# Design review: an antibody Fv against a DUF1330 protein

The target is a DUF1330 domain-containing protein from Alphaproteobacteria.

Target sequence: MSFVLVDILPLKPGATLEEAVAYFDGLKPVFERHGLQRLDQPLRAEKALRGAVPANLVNLFQTADPESSLKGMSEDPEYQSQMARRDQLFDLEQATILLTARMS

Starting Fv, numbered sequentially along each chain: VH: QVQLVQSGAEVKKPGASVKVSCKASGYTLTNYYMHWVRQAPGQGLEWMGYIKPNNGETKYHQNFKDRVTMTRDTSISTAYMELSRLRSDDTAVYYCARDAFPWVGIYGMDYWGQGTTVTVSS VL: DIVMSQSPSSLSASVGDRVTITCKSSQSTSSSNNISLIVAWYQQKPGKSPKLLIYWNDKLESGVPDRFSGSGSGTDFTLTISSLQPEDFATYYCQQYFGGATFGQGTKLEIK

All structures and binding effects described here are predicted by computation, and none has been measured in a laboratory.

## CDR-H3 and the CDR-H2 lysines

Candidate 1 changes heavy-chain tryptophan 103 to methionine and tyrosine 107 to lysine. The tryptophan touches target Leu70, Tyr79, Arg86 and Ile97, and the tyrosine rests against target Lys71. The pair is predicted to bind more weakly, so the starting design remains the reference. Met103 shifts to target Leu92 and Glu93, while Lys107 pairs with target Glu75, perhaps too little to replace the aromatic packing.

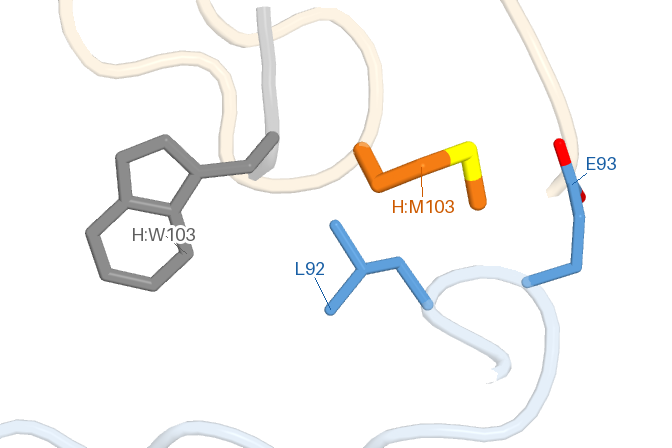
Heavy-chain tryptophan 103 (gray, overlaid on the new pose) to methionine (orange), with target Leu92 and Glu93 (blue). These views use one predicted model apiece and draw its polar contacts as dashes; a bond that most other predictions lack is treated as absent in the text.

Candidate 2 changes heavy-chain tyrosine 50 to lysine and light-chain phenylalanine 98 to leucine. The tyrosine hydrogen-bonds to target Glu93, and the phenylalanine has no lasting contact. These changes are expected to help, and the design becomes the reference. Heavy-chain Lys50 and Lys52 form salt bridges to target Glu93 and Asp87, respectively. Charge pairing plausibly contributes, though Leu98 could act indirectly.

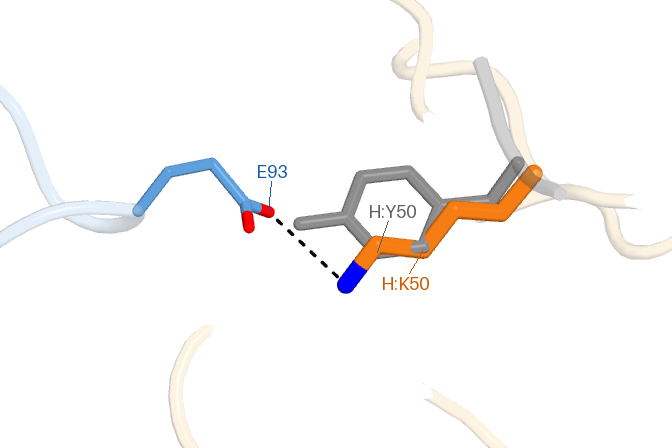
Heavy-chain tyrosine 50 to lysine, with target Glu93.

Candidate 3 takes heavy-chain lysine 52 to leucine and tyrosine 107 to glutamate, replacing partners of target Asp87 and Lys71, respectively. It is predicted to bind far more weakly. Leu52 loses the salt bridge, and Glu107 pairs with target Lys71 but approaches target Glu67. Lost attraction and new repulsion may both matter.

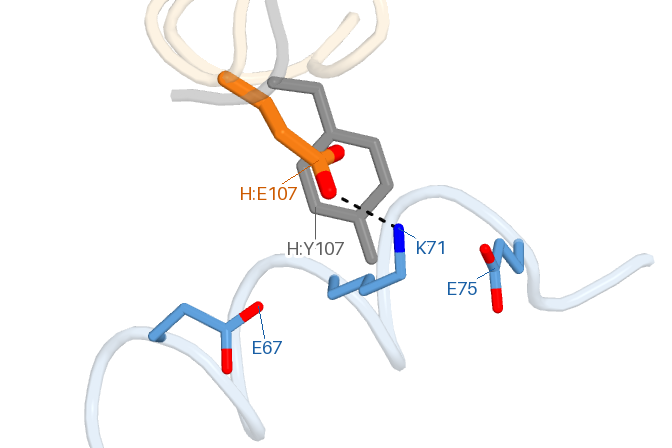
Heavy-chain tyrosine 107 to glutamate, with target Glu67, Lys71 and Glu75.

Candidate 4 changes heavy-chain asparagine 54 to histidine, tryptophan 103 to tyrosine and tyrosine 107 to leucine. On the target, the asparagine meets Asp87, the tryptophan Leu70, Met73 and Tyr79, and the tyrosine Lys71. Predicted to bind more tightly, this becomes the reference. His54 keeps a hydrogen bond to target Asp87 and adds Ala84, while Leu107 still lies against target Lys71. Tyr103 hydrogen-bonds to target Asp7 amid Arg86, Leu92 and Ile97. A ring with a polar tip seems suited to that partly greasy pocket, although the changes share the credit.

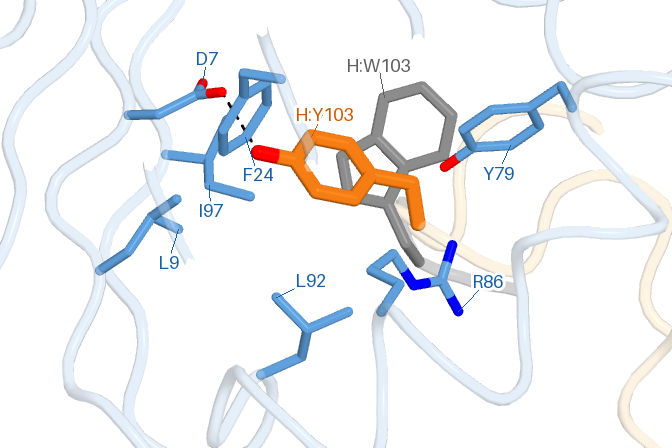
Heavy-chain tryptophan 103 to tyrosine, with target Asp7, Arg86, Leu92 and Ile97.

## CDR-H1 and the target helices

Candidate 5 changes heavy-chain tyrosine 32 to asparagine and isoleucine 106 to tryptophan. The tyrosine hydrogen-bonds to target Gln80, and the isoleucine touches target Leu70. This is expected to hurt. Asn32 only grazes target Met83. Trp106 reaches target Leu5, Leu70 and Ile97, but heavy-chain Tyr103 loses its packing against target Asp7, suggesting crowding.

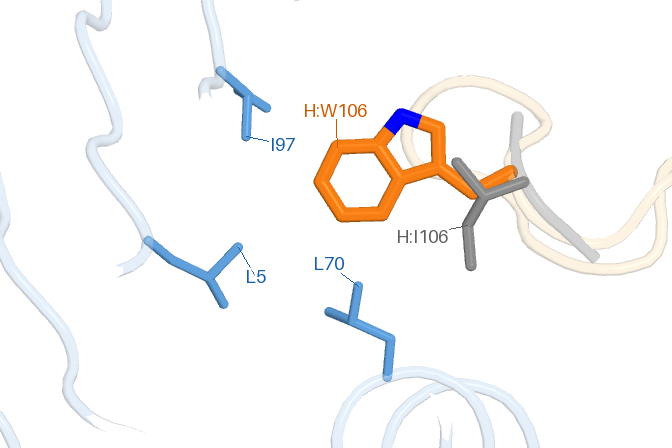
Heavy-chain isoleucine 106 to tryptophan, with target Leu5, Leu70 and Ile97.

In candidate 6, heavy-chain tyrosine 32 to arginine and glutamate 57 to aspartate replace partners of target Gln80 and Lys12. Predicted binding is essentially unchanged, and the reference stays. Arg32 hydrogen-bonds to the backbone of target Ser74, and Asp57 keeps the salt bridge, apparently an even trade.

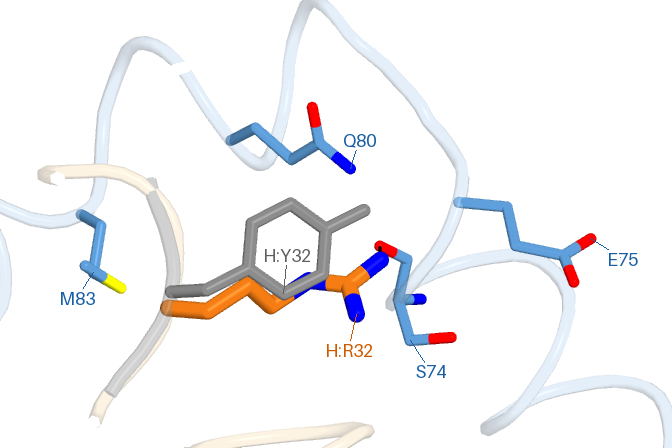
Heavy-chain tyrosine 32 to arginine, with target Ser74, Glu75, Gln80 and Met83.

Candidate 7 changes heavy-chain asparagine 31 to glutamine, histidine 54 to valine and isoleucine 106 to leucine. On the target, the asparagine touches Gln80, the histidine Ala84 and Asp87, and the isoleucine Leu70. The design is predicted to bind more weakly. Gln31 and Val54 keep their neighbors, but valine cannot hydrogen-bond to target Asp87, and Leu106 loses steady contact. Either loss could be responsible.

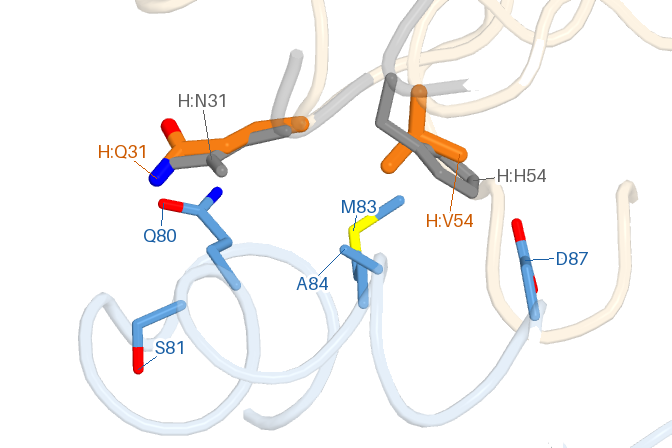
Heavy-chain histidine 54 to valine and asparagine 31 to glutamine, with target Gln80, Ala84 and Asp87.

Candidate 8 takes heavy-chain tyrosine 32 to leucine and leucine 107 to aspartate, at contacts with target Gln80 and Lys71. Together they are expected to hurt. Leu32 touches Gln80 without the hydrogen bond. Asp107 bonds to target Lys71 and Ser74 but sits near Glu75, and heavy-chain Tyr103 loses some packing. Repulsion and loosened contacts may outweigh the new bonds.

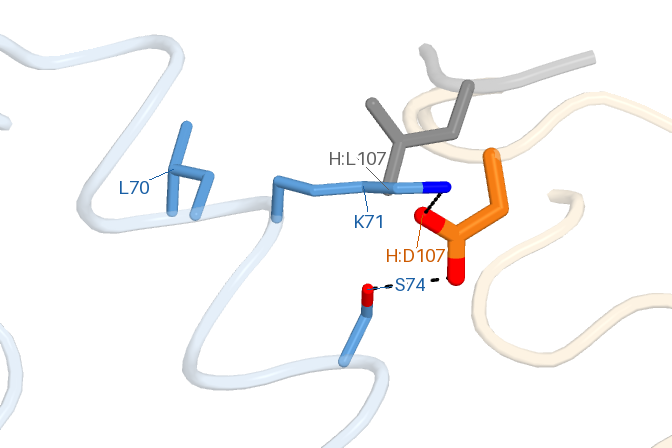
Heavy-chain leucine 107 to aspartate, with target Leu70, Lys71 and Ser74.

## CDR-H3 and the neighboring light chain

Candidate 9 changes heavy-chain phenylalanine 101 to aspartate and proline 102 to threonine. The phenylalanine lies against target Leu70 and Ser74, while the proline touches target Met83 and makes a backbone hydrogen bond with Arg86. The result is predicted to bind more tightly and becomes the reference. Asp101 hydrogen-bonds to target Ser74, and Thr102 preserves proline's contacts. Removing the rigid proline may let the loop settle better.

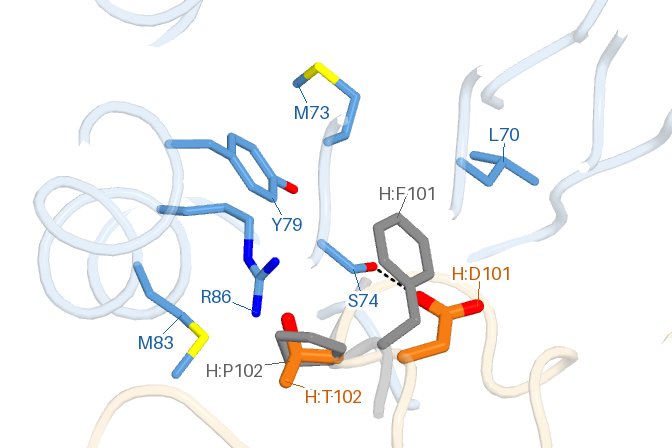
Heavy-chain proline 102 to threonine and phenylalanine 101 to aspartate, with target Ser74, Met83 and Arg86.

Candidate 10 returns heavy-chain lysine 50 to tyrosine and aspartate 101 to phenylalanine, replacing residues bonded to target Glu93 and Ser74. This is expected to hurt badly. Tyr50 offers a hydrogen bond in place of the salt bridge, Phe101 merely brushes target Met83 and Arg86, and heavy-chain Thr102 loses its hold on both. The cost probably comes from weakening two loops at once.

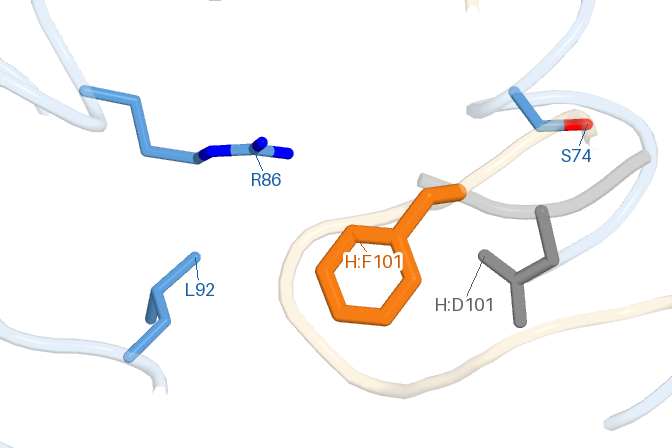
Heavy-chain aspartate 101 to phenylalanine, with target Ser74, Arg86 and Leu92.

Candidate 11 changes heavy-chain tyrosine 32 to serine and threonine 102 to phenylalanine. The tyrosine contacts target Gln80, and the threonine target Met83 and Arg86. It is predicted to bind more weakly. Ser32 makes no lasting contact, while Phe102 turns toward target Leu70, Met73, Ser74 and Tyr79. That packing seemingly fails to repay the lost hydrogen bonds to target Gln80 and Arg86.

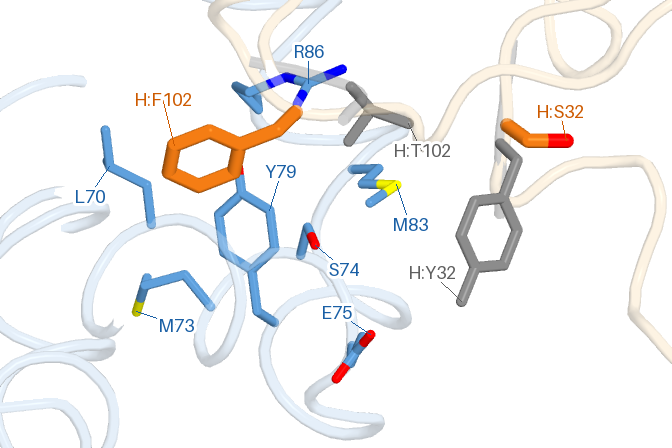
Heavy-chain threonine 102 to phenylalanine and tyrosine 32 to serine, with target Leu70, Met73, Ser74 and Tyr79.

Candidate 12 combines heavy-chain threonine 102 to serine with light-chain tyrosine 55 to arginine. The threonine meets target Met83 and Arg86, and the framework tyrosine grazes target Lys71. Little difference in binding is predicted, so the reference stands. Ser102 keeps its partners and adds target Ser74, suggesting that either small hydroxyl residue fits. Arg55 forms a salt bridge with target Glu67, without evident net benefit.

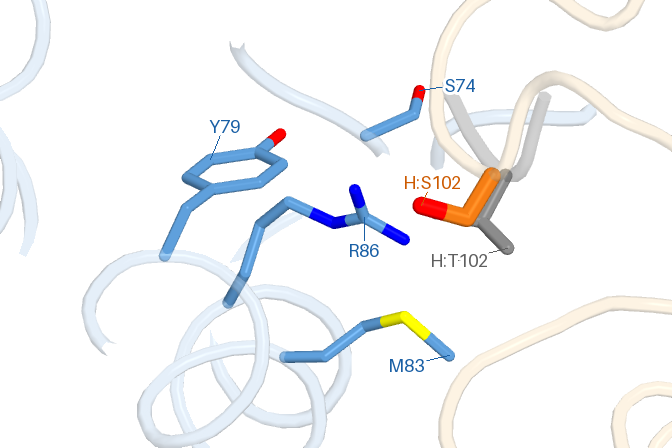
Heavy-chain threonine 102 to serine, with target Ser74, Tyr79, Met83 and Arg86.

Candidate 13 changes heavy-chain threonine 30 to valine and leucine 107 to tryptophan. The threonine skims target Met83, and the leucine rests on target Lys71. The pair is expected to hurt. Val30 stays marginal, while Trp107 spreads across target Glu67, Leu70 and Lys71. Hydrogen bonds to target Gln80 and Ser74 disappear elsewhere, so the bulk may shift the binder.

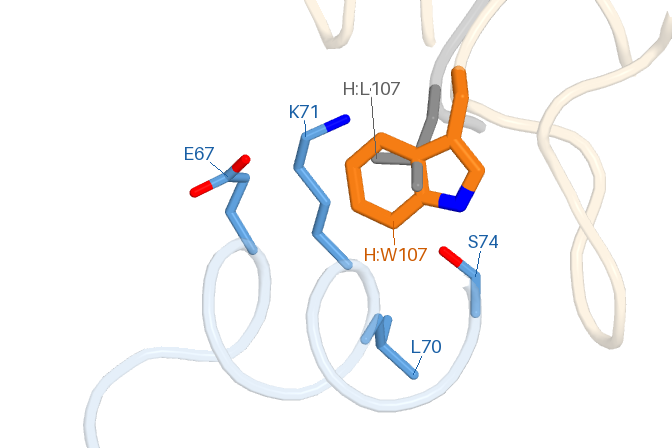
Heavy-chain leucine 107 to tryptophan, with target Glu67, Leu70, Lys71 and Ser74.

Candidate 14 combines heavy-chain aspartate 101 to phenylalanine with light-chain tyrosine 97 to glycine. The aspartate hydrogen-bonds to target Ser74, and the tyrosine has no persistent target contact. This design is predicted to bind more tightly and becomes the reference. Phe101 now lies against target Leu70 and Lys71, and heavy-chain Thr102 moves its packing from target Met83 to Tyr79 and Arg86. The contrast with candidate 10 suggests that context matters: heavy-chain Lys50 is retained here, and Gly97, though off the target, may give CDR-H3 room.

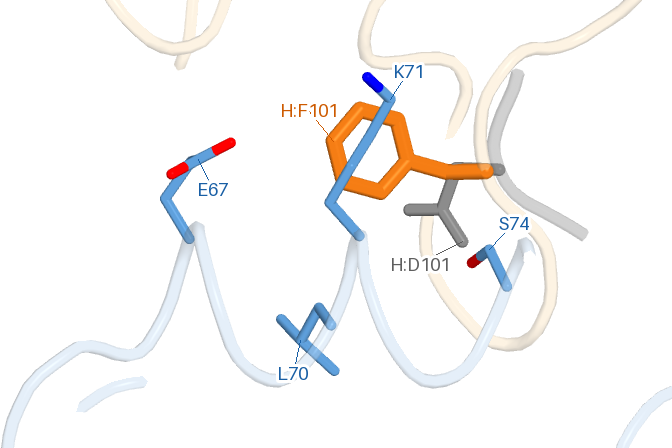
Heavy-chain aspartate 101 to phenylalanine, with target Glu67, Leu70, Lys71 and Ser74.

## The pocket around target Asp7 and Arg86

Candidate 15 changes heavy-chain tyrosine 103 to arginine and light-chain isoleucine 35 to valine. The tyrosine contacts target Asp7, Arg86, Leu92 and Ile97, while the isoleucine lies off the interface. It is predicted to bind far more weakly. Val35 also makes no steady contact. Arg103 forms a salt bridge with target Asp7 but gives up Arg86 and Leu92, suggesting that charge cannot replace the ring's fit.

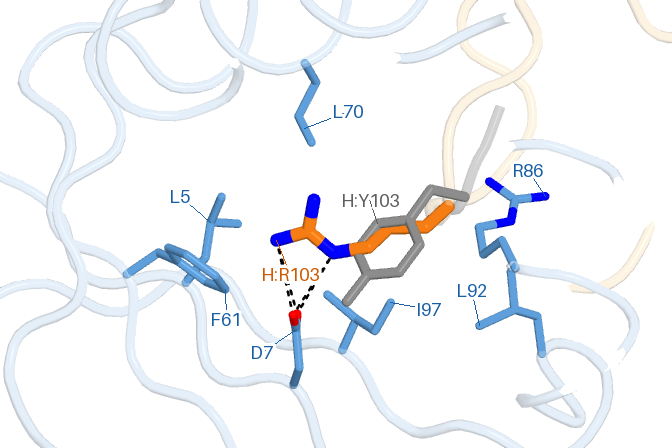
Heavy-chain tyrosine 103 to arginine, with target Asp7, Arg86, Leu92 and Ile97.

Candidate 16 takes heavy-chain threonine 102 to alanine and tyrosine 103 to tryptophan. The threonine touches target Ser74, Tyr79 and Arg86, and the tyrosine bonds to target Asp7. The changes are expected to hurt. Ala102 makes backbone hydrogen bonds but lacks a hydroxyl, and Trp103 moves to target Phe31, Leu36, Leu70 and Tyr79. Losing the side-chain hydrogen bonds is a likely cause.

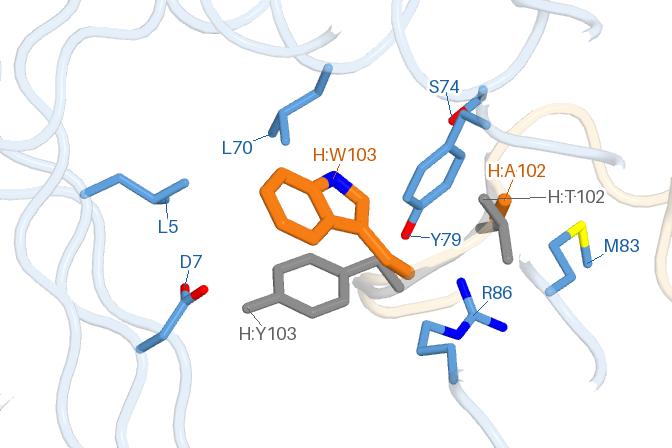
Heavy-chain tyrosine 103 to tryptophan and threonine 102 to alanine, with target Asp7, Leu70, Tyr79 and Arg86.

Candidate 17 returns heavy-chain histidine 54 to asparagine, heavy-chain threonine 102 to proline and light-chain leucine 98 to phenylalanine. On the target, the histidine covers Met83, Ala84 and Asp87, the threonine Ser74, Tyr79 and Arg86, and the leucine nothing consistently. The design is predicted to bind more weakly. Asn54 keeps its hydrogen bond but packs less, Pro102 trades target Ser74 and Tyr79 for Met83, and Phe98 stays clear. Thinner packing may explain the result.

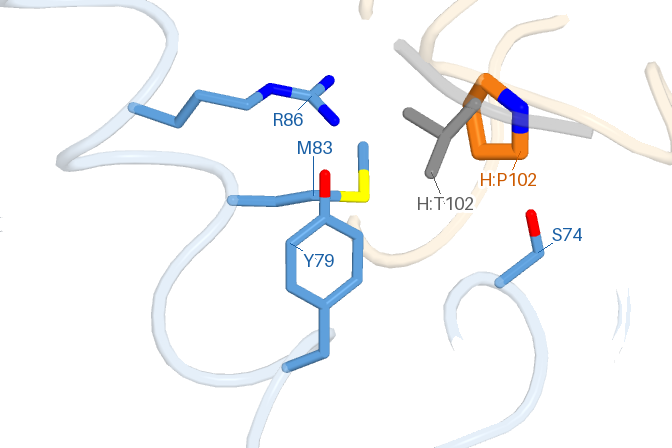
Heavy-chain threonine 102 to proline, with target Ser74, Tyr79, Met83 and Arg86.

Candidate 18 changes heavy-chain lysine 59 to tyrosine, phenylalanine 101 to leucine and tyrosine 103 to aspartate. On the target, the lysine pairs with Glu93, the phenylalanine covers Leu70 and Lys71, and the tyrosine fills the Asp7 pocket. This is expected to hurt severely. Tyr59 touches Glu93 without a salt bridge, and Leu101 moves to target Met83. Asp103 bonds to target Tyr79 and Arg86 but probably leaves the pocket underfilled.

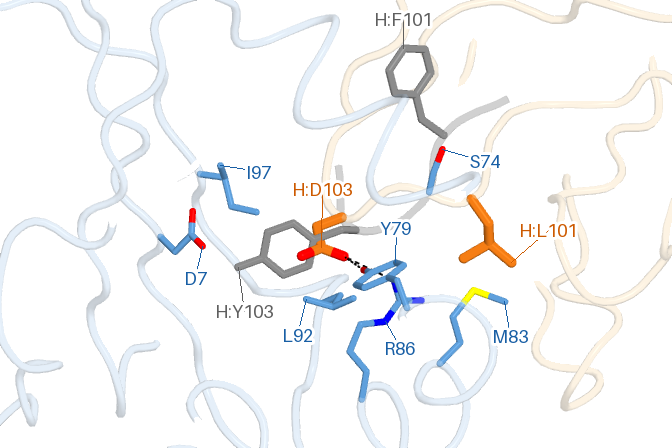
Heavy-chain tyrosine 103 to aspartate and phenylalanine 101 to leucine, with target Asp7, Tyr79, Met83 and Arg86.

## The whole interface

Candidate 14 is the best overall, with a confidently modeled interface, and is predicted to bind far more tightly than the start. It carries forward heavy-chain Lys50, His54, Thr102, Tyr103 and Leu107, with light-chain Gly97 and Leu98.

Final sequence: VH: QVQLVQSGAEVKKPGASVKVSCKASGYTLTNYYMHWVRQAPGQGLEWMGKIKPHNGETKYHQNFKDRVTMTRDTSISTAYMELSRLRSDDTAVYYCARDAFTYVGILGMDYWGQGTTVTVSS VL: DIVMSQSPSSLSASVGDRVTITCKSSQSTSSSNNISLIVAWYQQKPGKSPKLLIYWNDKLESGVPDRFSGSGSGTDFTLTISSLQPEDFATYYCQQGLGGATFGQGTKLEIK

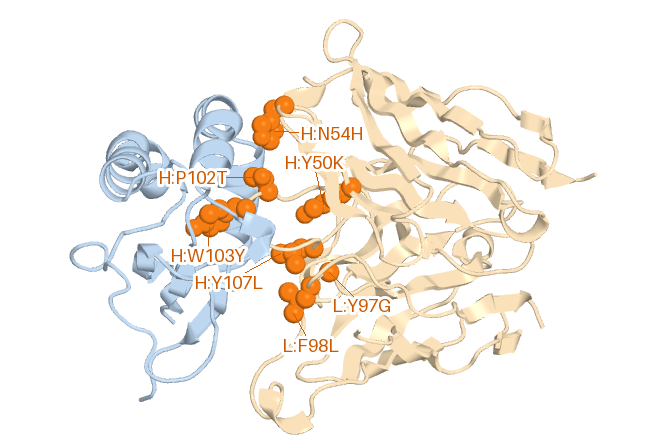
The final complex, with the target pale blue, the binder pale orange and side chains that differ from the start as orange spheres.

No candidate makes a single change, so preferences at individual positions are inferred. In the heavy chain, the predictions favor a tyrosine at 103 reaching target Asp7, a small hydroxyl residue at 102 between target Ser74 and Arg86, and a moderate hydrophobic residue at 107 against target Lys71. They also favor heavy-chain lysines at 50, 52 and 59 around target Glu93, histidine at 54 by target Asp87, an acid at 57 for target Lys12, and a long hydrogen-bonding side chain at 32. Heavy-chain position 101 accepts aspartate or phenylalanine depending on its surroundings, while light-chain Tyr55, Trp56 and Lys59 cover target Glu67.

The predictions disfavor designs that remove those heavy-chain lysines, put a charge at heavy-chain 103 or 107, or add bulky rings at heavy-chain 102, 106 or 107, even when new contacts appear.